Designing an antibody against a DUF4259 protein

The target is a DUF4259 domain-containing protein from Cellulomonas xiejunii, possibly one domain of it: MGTWGVRPFANDSADELLDSLREAAPDVRVVALEGLLSSAISEGQDADPSEVIAAGTIVAASLPGSPSGRESGSFVDGWLTAETAVMLSRLAVQAIDTCLPDGGWYWDSWTSESDRVQARESVAALRASLAAG

The starting binder is an antibody Fv with heavy and light chains: VH: DVQLQESGPSLVKPSQTLSLTCSVTGDLLYFLYWSWIRKFPGNRLEYMGYVKPRGRTFYNPSLKSRISITRDTSKNQYYLDLNSVTTEDTATYYCANDYLRYWGQGTLVTVSA VL: DIVLTQSPATLSVTPGNSVSLSCRASQSVGFQLHWYQQKSHESPRLLIKAADFRASGIPSRFSGSGSGTDFTLSINSVETEDFGMYFCQQSYSRLKTFGGGTKLEIK

The two are predicted to dock like this:
Amino acid sequence: MGTWGVRPFANDSADELLDSLREAAPDVRVVALEGLLSSAISEGQDADPSEVIAAGTIVAASLPGSPSGRESGSFVDGWLTAETAVMLSRLAVQAIDTCLPDGGWYWDSWTSESDRVQARESVAALRASLAAG
Amino acid sequence: DVQLQESGPSLVKPSQTLSLTCSVTGDLLYFLYWSWIRKFPGNRLEYMGYVKPRGRTFYNPSLKSRISITRDTSKNQYYLDLNSVTTEDTATYYCANDYLRYWGQGTLVTVSA
Amino acid sequence: DIVLTQSPATLSVTPGNSVSLSCRASQSVGFQLHWYQQKSHESPRLLIKAADFRASGIPSRFSGSGSGTDFTLSINSVETEDFGMYFCQQSYSRLKTFGGGTKLEIK
């Protein structure tokens, strides 16, 4: 299942990412998110979409004034400065575009049309939030 | 803080295998990329490849038949094996972590008969 | 392979003056271009990441710009500790590649 923010951490890859980041020091979290998003850009459609979406969601939740940070409020408190969140937002938009292109395999992997539409809307909203940052 | 240290031989004979260890200490990252880079005489840098925590690797195509990068997460170490070396493999070898942010000090390896 | 061409190969400057170093990619790398400084007998040090973001602890006299194929590292009011080699590196592809470097030396 594709989205971190819509579904409680049922995706094993996304859950493992969150657990690892919670236990890391704040500057280590930034380096890890940067590395994940940058590597996803270079891997393209071979990257794990669940990890890209999870990382993007964490970044979006850390943007100034973000209401989506409320769901994981204590989790993301103090994780990112505004300056770092801007940098990571640009990377996240690039990673989403590279890893989740229209017509790519991720969208074809959904068996339910209603789930696919919901996933597209969720990722589009995520991308828009990141691009506004 | 994260610190990386390369260790291994400084001299290797042609046709042998060059084996290096990178030890990672300090505030341990959730190691997304464990990379090897080398610098040839004349300041040319070459990316050799990486291993990710779950074992996925990428190797520079120019080295693919000769290179292996492996890891032991219980020891916070990762390894470079470069087979069938020649004098052209003489370089300073660096390990680097987390998208080339953290670099070791480098170790000069000379390949000579 | 994505080839990065740095120019000039050597740049002589009097401390206090400003310089710009060029990196041109053989194909677009988006914003995935990074700058490193390497002094004699030291490992590379990350200066600028993702075209224009200074790494932690890097003085504000360093700045980066560009996207796609043309990138610039600027050093305003060069200080004596800034002399050394400068490399660009792209991370757009899995095979990371480096430029040939620019040596910044005292005039």

The site is mostly helical. One acidic stretch runs from Asp27 to Glu51 and includes a loop at Asp46; another offers Met87, Arg90, Leu91 and Gln94. Antibody residues are marked heavy or light and numbered sequentially along each chain; unmarked residues belong to the target. All structures and binding effects here are computed, and none is measured.

1. What comes of valine in place of heavy Leu32 (CDR-H1), lysine in place of heavy Arg101 (CDR-H3) and leucine in place of light Phe53 (CDR-L2)? Predicted affinity falls sharply, and the model cannot place the antibody reliably. Light Phe53 had rested against Met87 and Arg90, while the heavy residues made little target contact. Losing the ring may matter, but the three mutations cannot be separated.

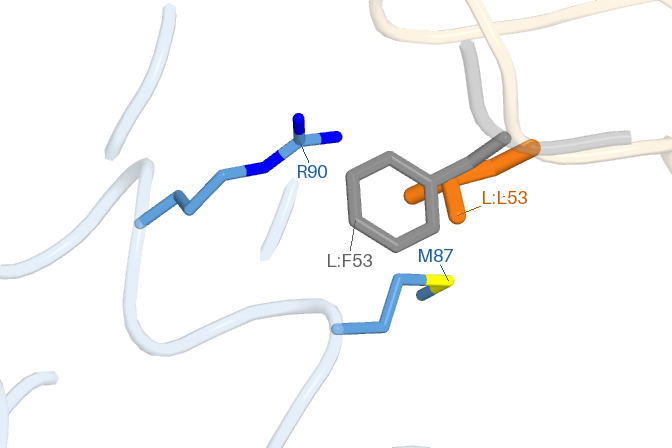
Leucine in place of light Phe53 near Met87 and Arg90, with the old side chain gray, the new one orange and target residues blue. Only one of the repeated predictions is pictured each time, with dashes for its possible hydrogen bonds; the text counts only contacts that most of the models share.

2. How about methionine in place of heavy Leu32, with tyrosine in place of light Phe53? This variant is also far less likely to bind, by the model, and has no dependable pose. Tyrosine keeps the ring but adds a hydroxyl that may be hard to accommodate. Both variants so far also alter heavy Leu32, which could be supporting its loop. The start remains the running best.

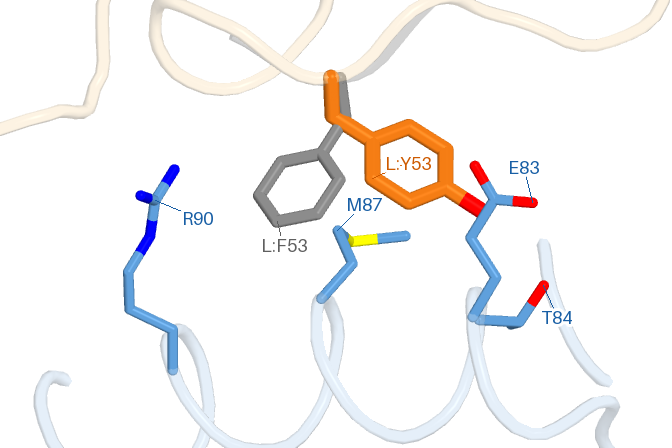
Tyrosine in place of light Phe53, laid onto the earlier pose beside Glu83, Thr84, Met87 and Arg90.

3. What follows from methionine in place of heavy Asp27 (CDR-H1) and phenylalanine in place of light Gln32 (CDR-L1)? The calculation strongly disfavors the pair and finds no convincing complex. Heavy Asp27 had only grazed Val28, and light Gln32 lay against Ile41. A rigid ring might crowd that spot, though without a pose this is conjecture.

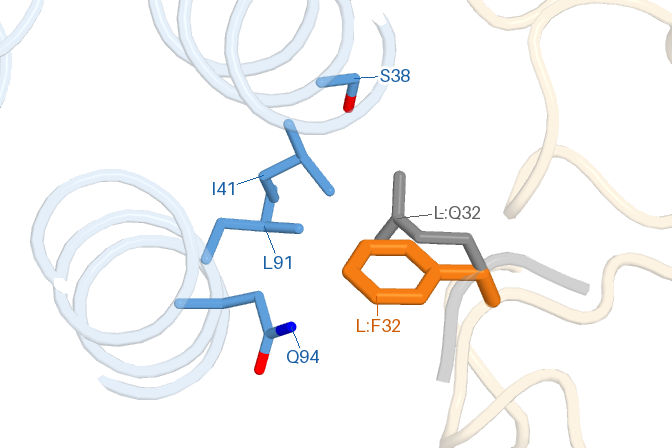
Phenylalanine in place of light Gln32, with Ser38, Ile41, Leu91 and Gln94.

4. What happens with isoleucine in place of heavy Leu28 (CDR-H1) and proline in place of heavy Tyr99 (CDR-H3)? Predicted affinity increases, making this the running best. The isoleucine settles against Ala24 and Val28, where leucine had no lasting contact. The proline sits on Glu34, whereas tyrosine covered Gly35 and Ser38. Added nonpolar contact or a stiffer loop could each contribute.

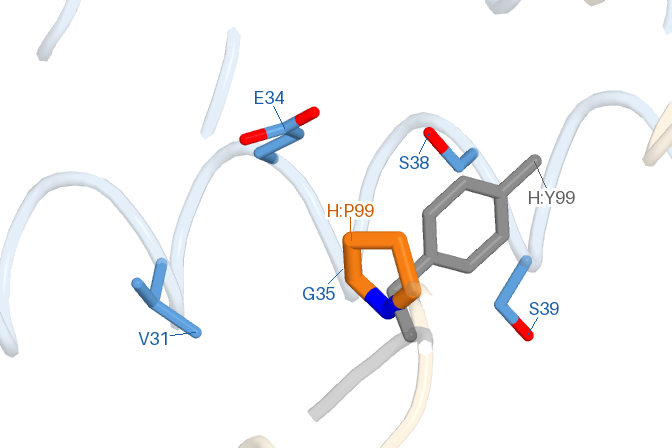
Proline in place of heavy Tyr99, with Val31, Glu34, Gly35, Ser38 and Ser39.

5. And serine in place of light Gly30, with methionine in place of light Gln32, both in CDR-L1? The variant is predicted to bind better, and both mutations carry forward. Glutamine had leaned on Ile41 alone, but methionine reaches Ser38, Ile41 and Leu91, and neighboring light Phe31 now meets Leu91 too. The serine just brushes Gln94. A flexible, nonpolar chain plausibly suits this greasy patch between helices.

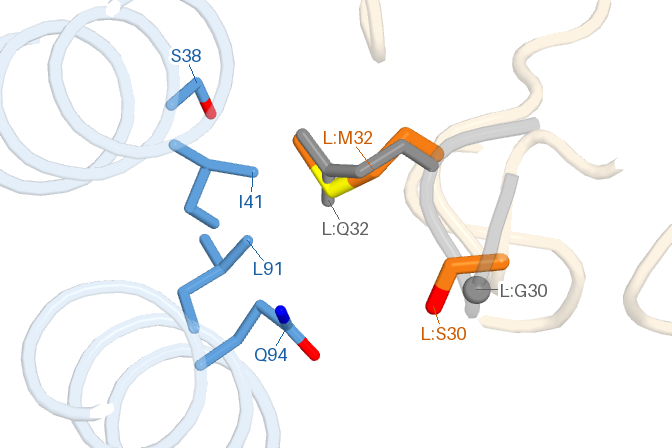
Methionine in place of light Gln32 and serine in place of light Gly30, with Ser38, Ile41, Leu91 and Gln94.

6. What does the model make of leucine in place of heavy Phe31 (CDR-H1) and valine in place of light Phe53? Predicted affinity is about the same, so the running best stands. The leucine adds Leu21 and Ala32 to the existing contact with Ser20. The valine keeps Glu83 and Met87 but loses Thr84. Gains and losses may cancel, but a ring at light 53 appears not to be essential.

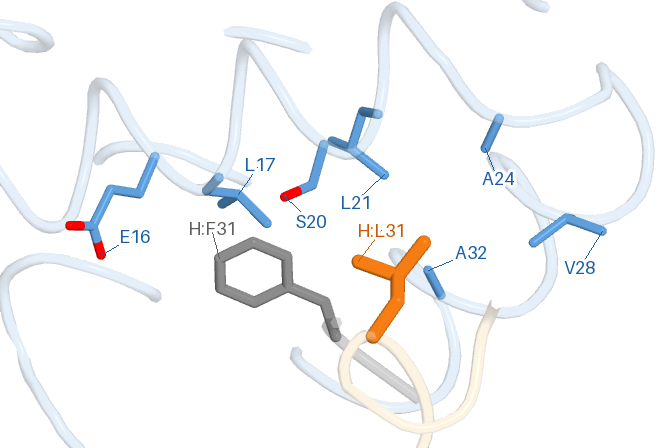
Leucine in place of heavy Phe31, with target residues including Ser20, Leu21 and Ala32.

7. How does the antibody fare with glutamine in place of heavy Lys52 (CDR-H2) and histidine in place of light Arg94 (CDR-L3)? Its predicted affinity is lower. Salt bridges from the lysine to Glu43 and from the arginine to Asp46 disappear, as does heavy Tyr50's hydrogen bond to Glu43. Histidine still lies against Ser42 and Glu43, but it is shorter and mostly uncharged, probably a poorer match for this acidic corner.

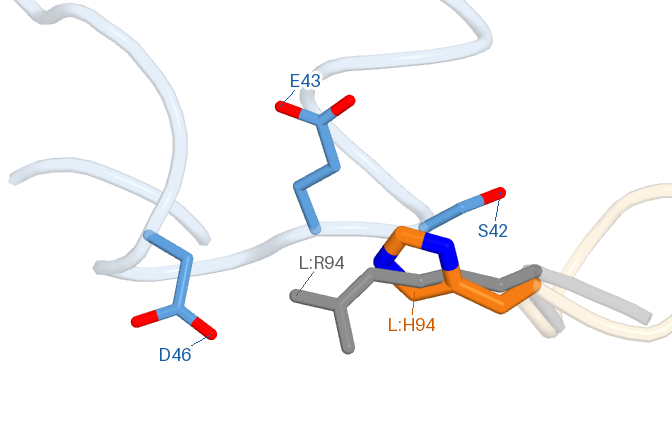
Histidine in place of light Arg94, with Ser42, Glu43 and Asp46.

8. What about glutamine back in place of light Met32, with asparagine in place of light Ser91 (CDR-L3)? Predicted affinity decreases. The asparagine forms hydrogen bonds to Ser38 and, through backbone, to Ser42, both of which serine only skimmed. However, glutamine merely grazes the patch methionine filled, and light Phe31 loses Leu91 and Gln94. The new polar bonds seem not to repay the lost packing.

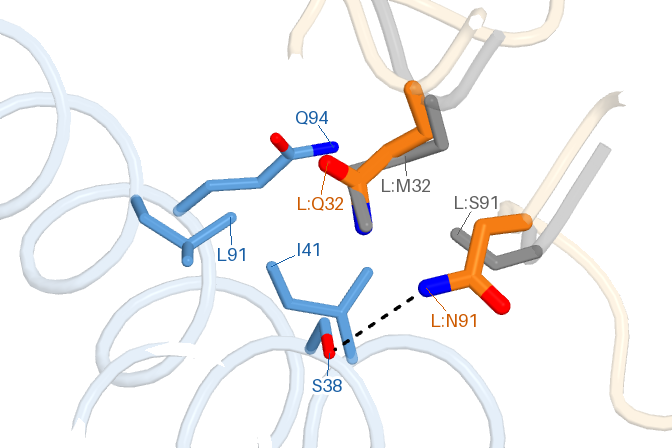
Glutamine in place of light Met32 and asparagine in place of light Ser91, with Ser38, Ile41, Leu91 and Gln94.

9. Where do tyrosine in place of heavy Phe31 and asparagine in place of heavy Lys52 lead? The variant is predicted to bind about as well as the running best, which stays. Tyrosine touches Leu17 as well as Ser20, while asparagine gives up the Glu43 salt bridge. Either the new contact compensates, or that bridge is dispensable and the arginine mattered more in variant 7.

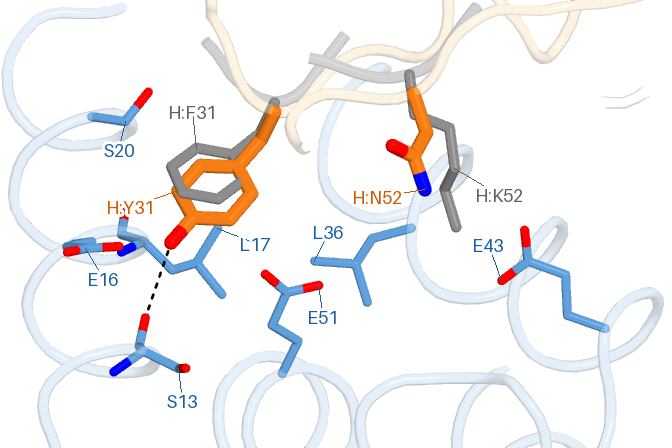
Tyrosine in place of heavy Phe31 and asparagine in place of heavy Lys52, with target residues including Leu17, Ser20 and Glu43.

10. What results from tryptophan in place of light Phe31 (CDR-L1) and asparagine in place of light Phe53? Binding becomes far less likely, by the model, with no trustworthy pose. Light Phe31 had covered Arg90, Leu91 and Gln94, and light Phe53 had covered Glu83, Thr84 and Met87. Tryptophan may be too bulky, or asparagine too polar, for this helix face.

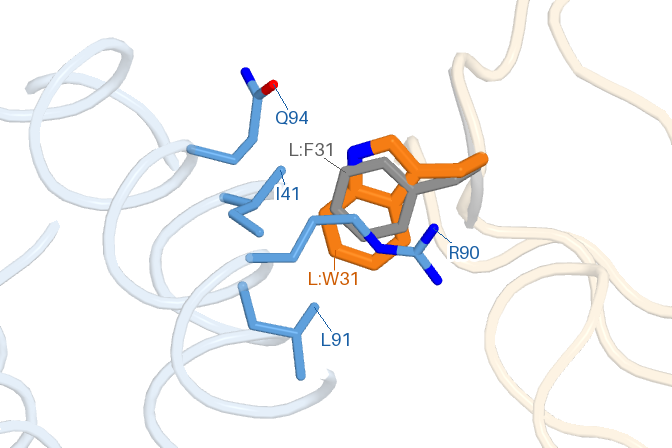
Tryptophan in place of light Phe31, laid onto the earlier pose with Ile41, Arg90, Leu91 and Gln94.

11. How do histidine in place of heavy Arg56 (CDR-H2) and arginine in place of light Phe53 turn out? The calculation disfavors them. Histidine drifts out of steady contact, giving up a salt bridge to Glu43 and a hydrogen bond to the Asp46 backbone. The new arginine keeps Met87 but brings positive charge close to Arg90. Both lost attraction and added repulsion could be responsible.

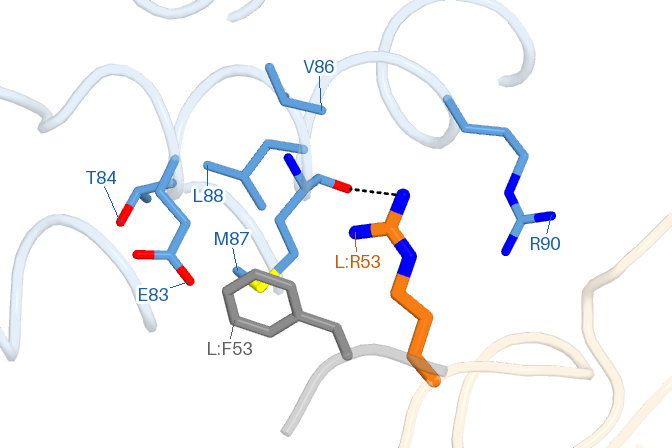
Arginine in place of light Phe53, with target residues including Glu83, Met87 and Arg90.

12. What of tyrosine back in place of heavy Pro99, with threonine in place of light Tyr92 (CDR-L3)? Predicted affinity holds roughly level, and neither mutation is kept. The pose shifts: heavy 99 moves from Glu34 to Gly35, and light Phe53 gains Val86 and Arg90. Threonine, like the tyrosine it replaces, scarcely meets Ile41 and Ser42. Proline therefore seems optional, at least in this combination.

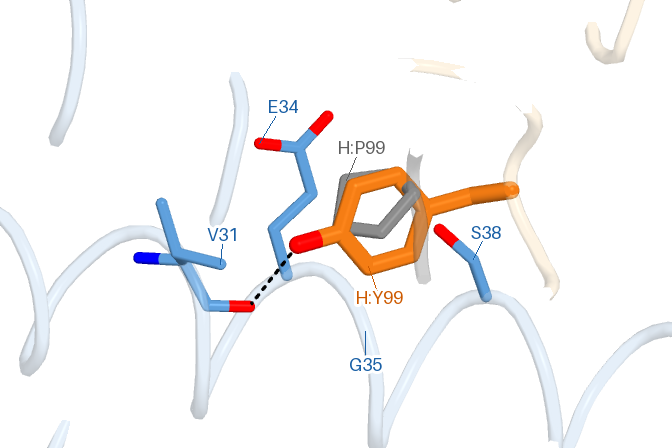
Tyrosine in place of heavy Pro99, with Val31, Glu34, Gly35 and Ser38.

13. What happens with aspartate in place of heavy Phe31, glutamate in place of heavy Tyr33 (CDR-H1) and threonine in place of light Ser93 (CDR-L3)? Predicted affinity is higher, and this becomes the running best. Glutamate loses tyrosine's contact with Gly35 but stays on Ser39 and adds a hydrogen bond there, while heavy Arg56 now also packs against Glu43. Threonine, like serine, hardly touches Ser42. Yet the aspartate, no longer on Ser20, sits near Glu51, and the glutamate near Glu43. Given these like charges, the contacts only partly explain the gain.

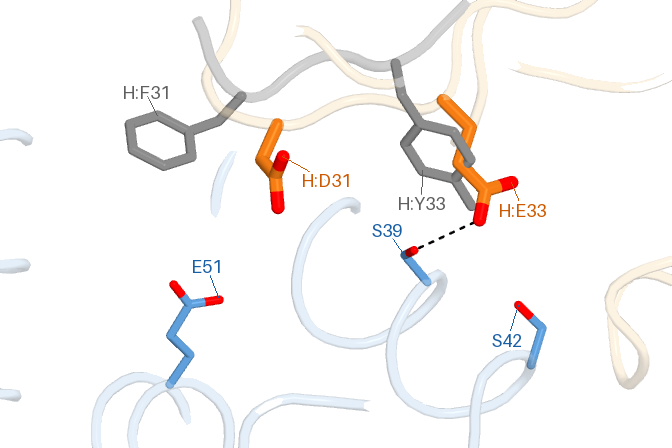
Glutamate in place of heavy Tyr33 and aspartate in place of heavy Phe31, with the old binder laid onto the new pose beside Ser39, Ser42 and Glu51.

14. What follows from arginine in place of heavy Glu33, proline in place of light Tyr92 and tyrosine in place of light Arg94? The variant is predicted to bind worse. Arginine removes the like charge near Glu43 but loses the Ser39 hydrogen bond. Proline loosens the contact with Ile41, tyrosine forfeits the Asp46 salt bridge, and light Ser30 and Phe31 lose their hold on Gln94. New contacts with Val31 and Met87 apparently cannot compensate.

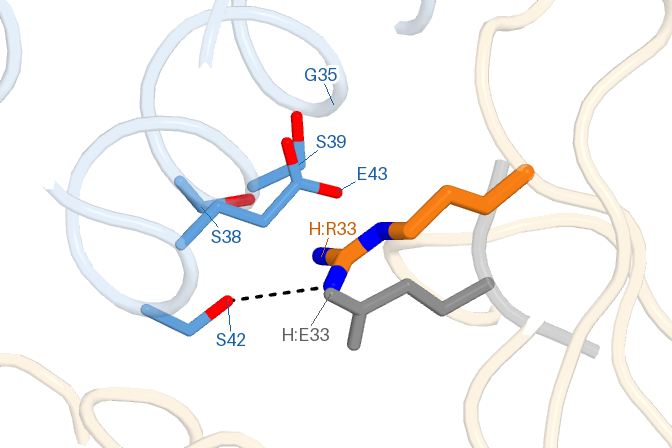
Arginine in place of heavy Glu33, with Gly35, Ser38, Ser39, Ser42 and Glu43.

15. And glutamate in place of heavy Tyr30 (CDR-H1), with lysine in place of light Asp52 (CDR-L2)? Predicted affinity drops steeply, and no reliable pose emerges. The tyrosine had brushed Glu51, and the aspartate had formed a salt bridge with Arg90. In the earlier pose, each replacement would face its own charge, so repulsion is a plausible cause.

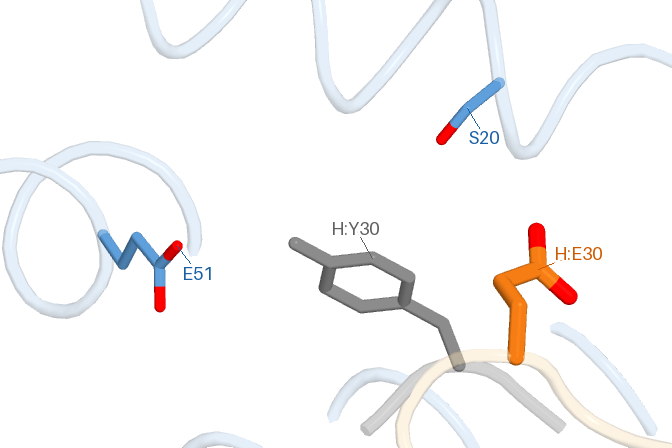
Glutamate in place of heavy Tyr30, laid onto the earlier pose with Ser20 and Glu51.

The overall best is variant 13, predicted to bind far better than the start, with a confidently modelled interface. It carries heavy Ile28, Asp31, Glu33 and Pro99, and light Ser30, Met32 and Thr93: VH: DVQLQESGPSLVKPSQTLSLTCSVTGDILYDLEWSWIRKFPGNRLEYMGYVKPRGRTFYNPSLKSRISITRDTSKNQYYLDLNSVTTEDTATYYCANDPLRYWGQGTLVTVSA VL: DIVLTQSPATLSVTPGNSVSLSCRASQSVSFMLHWYQQKSHESPRLLIKAADFRASGIPSRFSGSGSGTDFTLSINSVETEDFGMYFCQQSYTRLKTFGGGTKLEIK

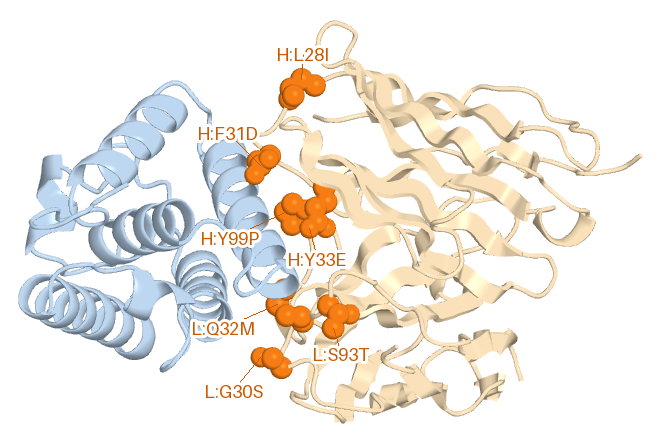
The final complex, with the target pale blue, the binder pale orange and side chains that differ from the start as orange spheres.

What does this target want? Since mutations always came in groups, single-position preferences are inferences. The predictions favor nonpolar packing from the light chain: flexible methionine at 32 against Ile41 and Leu91, phenylalanine at 31 across Arg90, Leu91 and Gln94, and phenylalanine, or perhaps valine, at 53 on Met87. They also favor arginines at light 94 and heavy 56 facing Asp46 and Glu43, an acid at light 52 facing Arg90, and a hydrogen-bonding partner for Ser39 at heavy 33. Heavy 31, 52 and 99 appear more forgiving.

The predictions argue against added bulk at light 31, a ring at light 32, polar side chains at light 53, positive charge beside Arg90 and replacing either of those arginines. Heavy Leu32, which lies against Gly35 in the final model, also seems best left alone.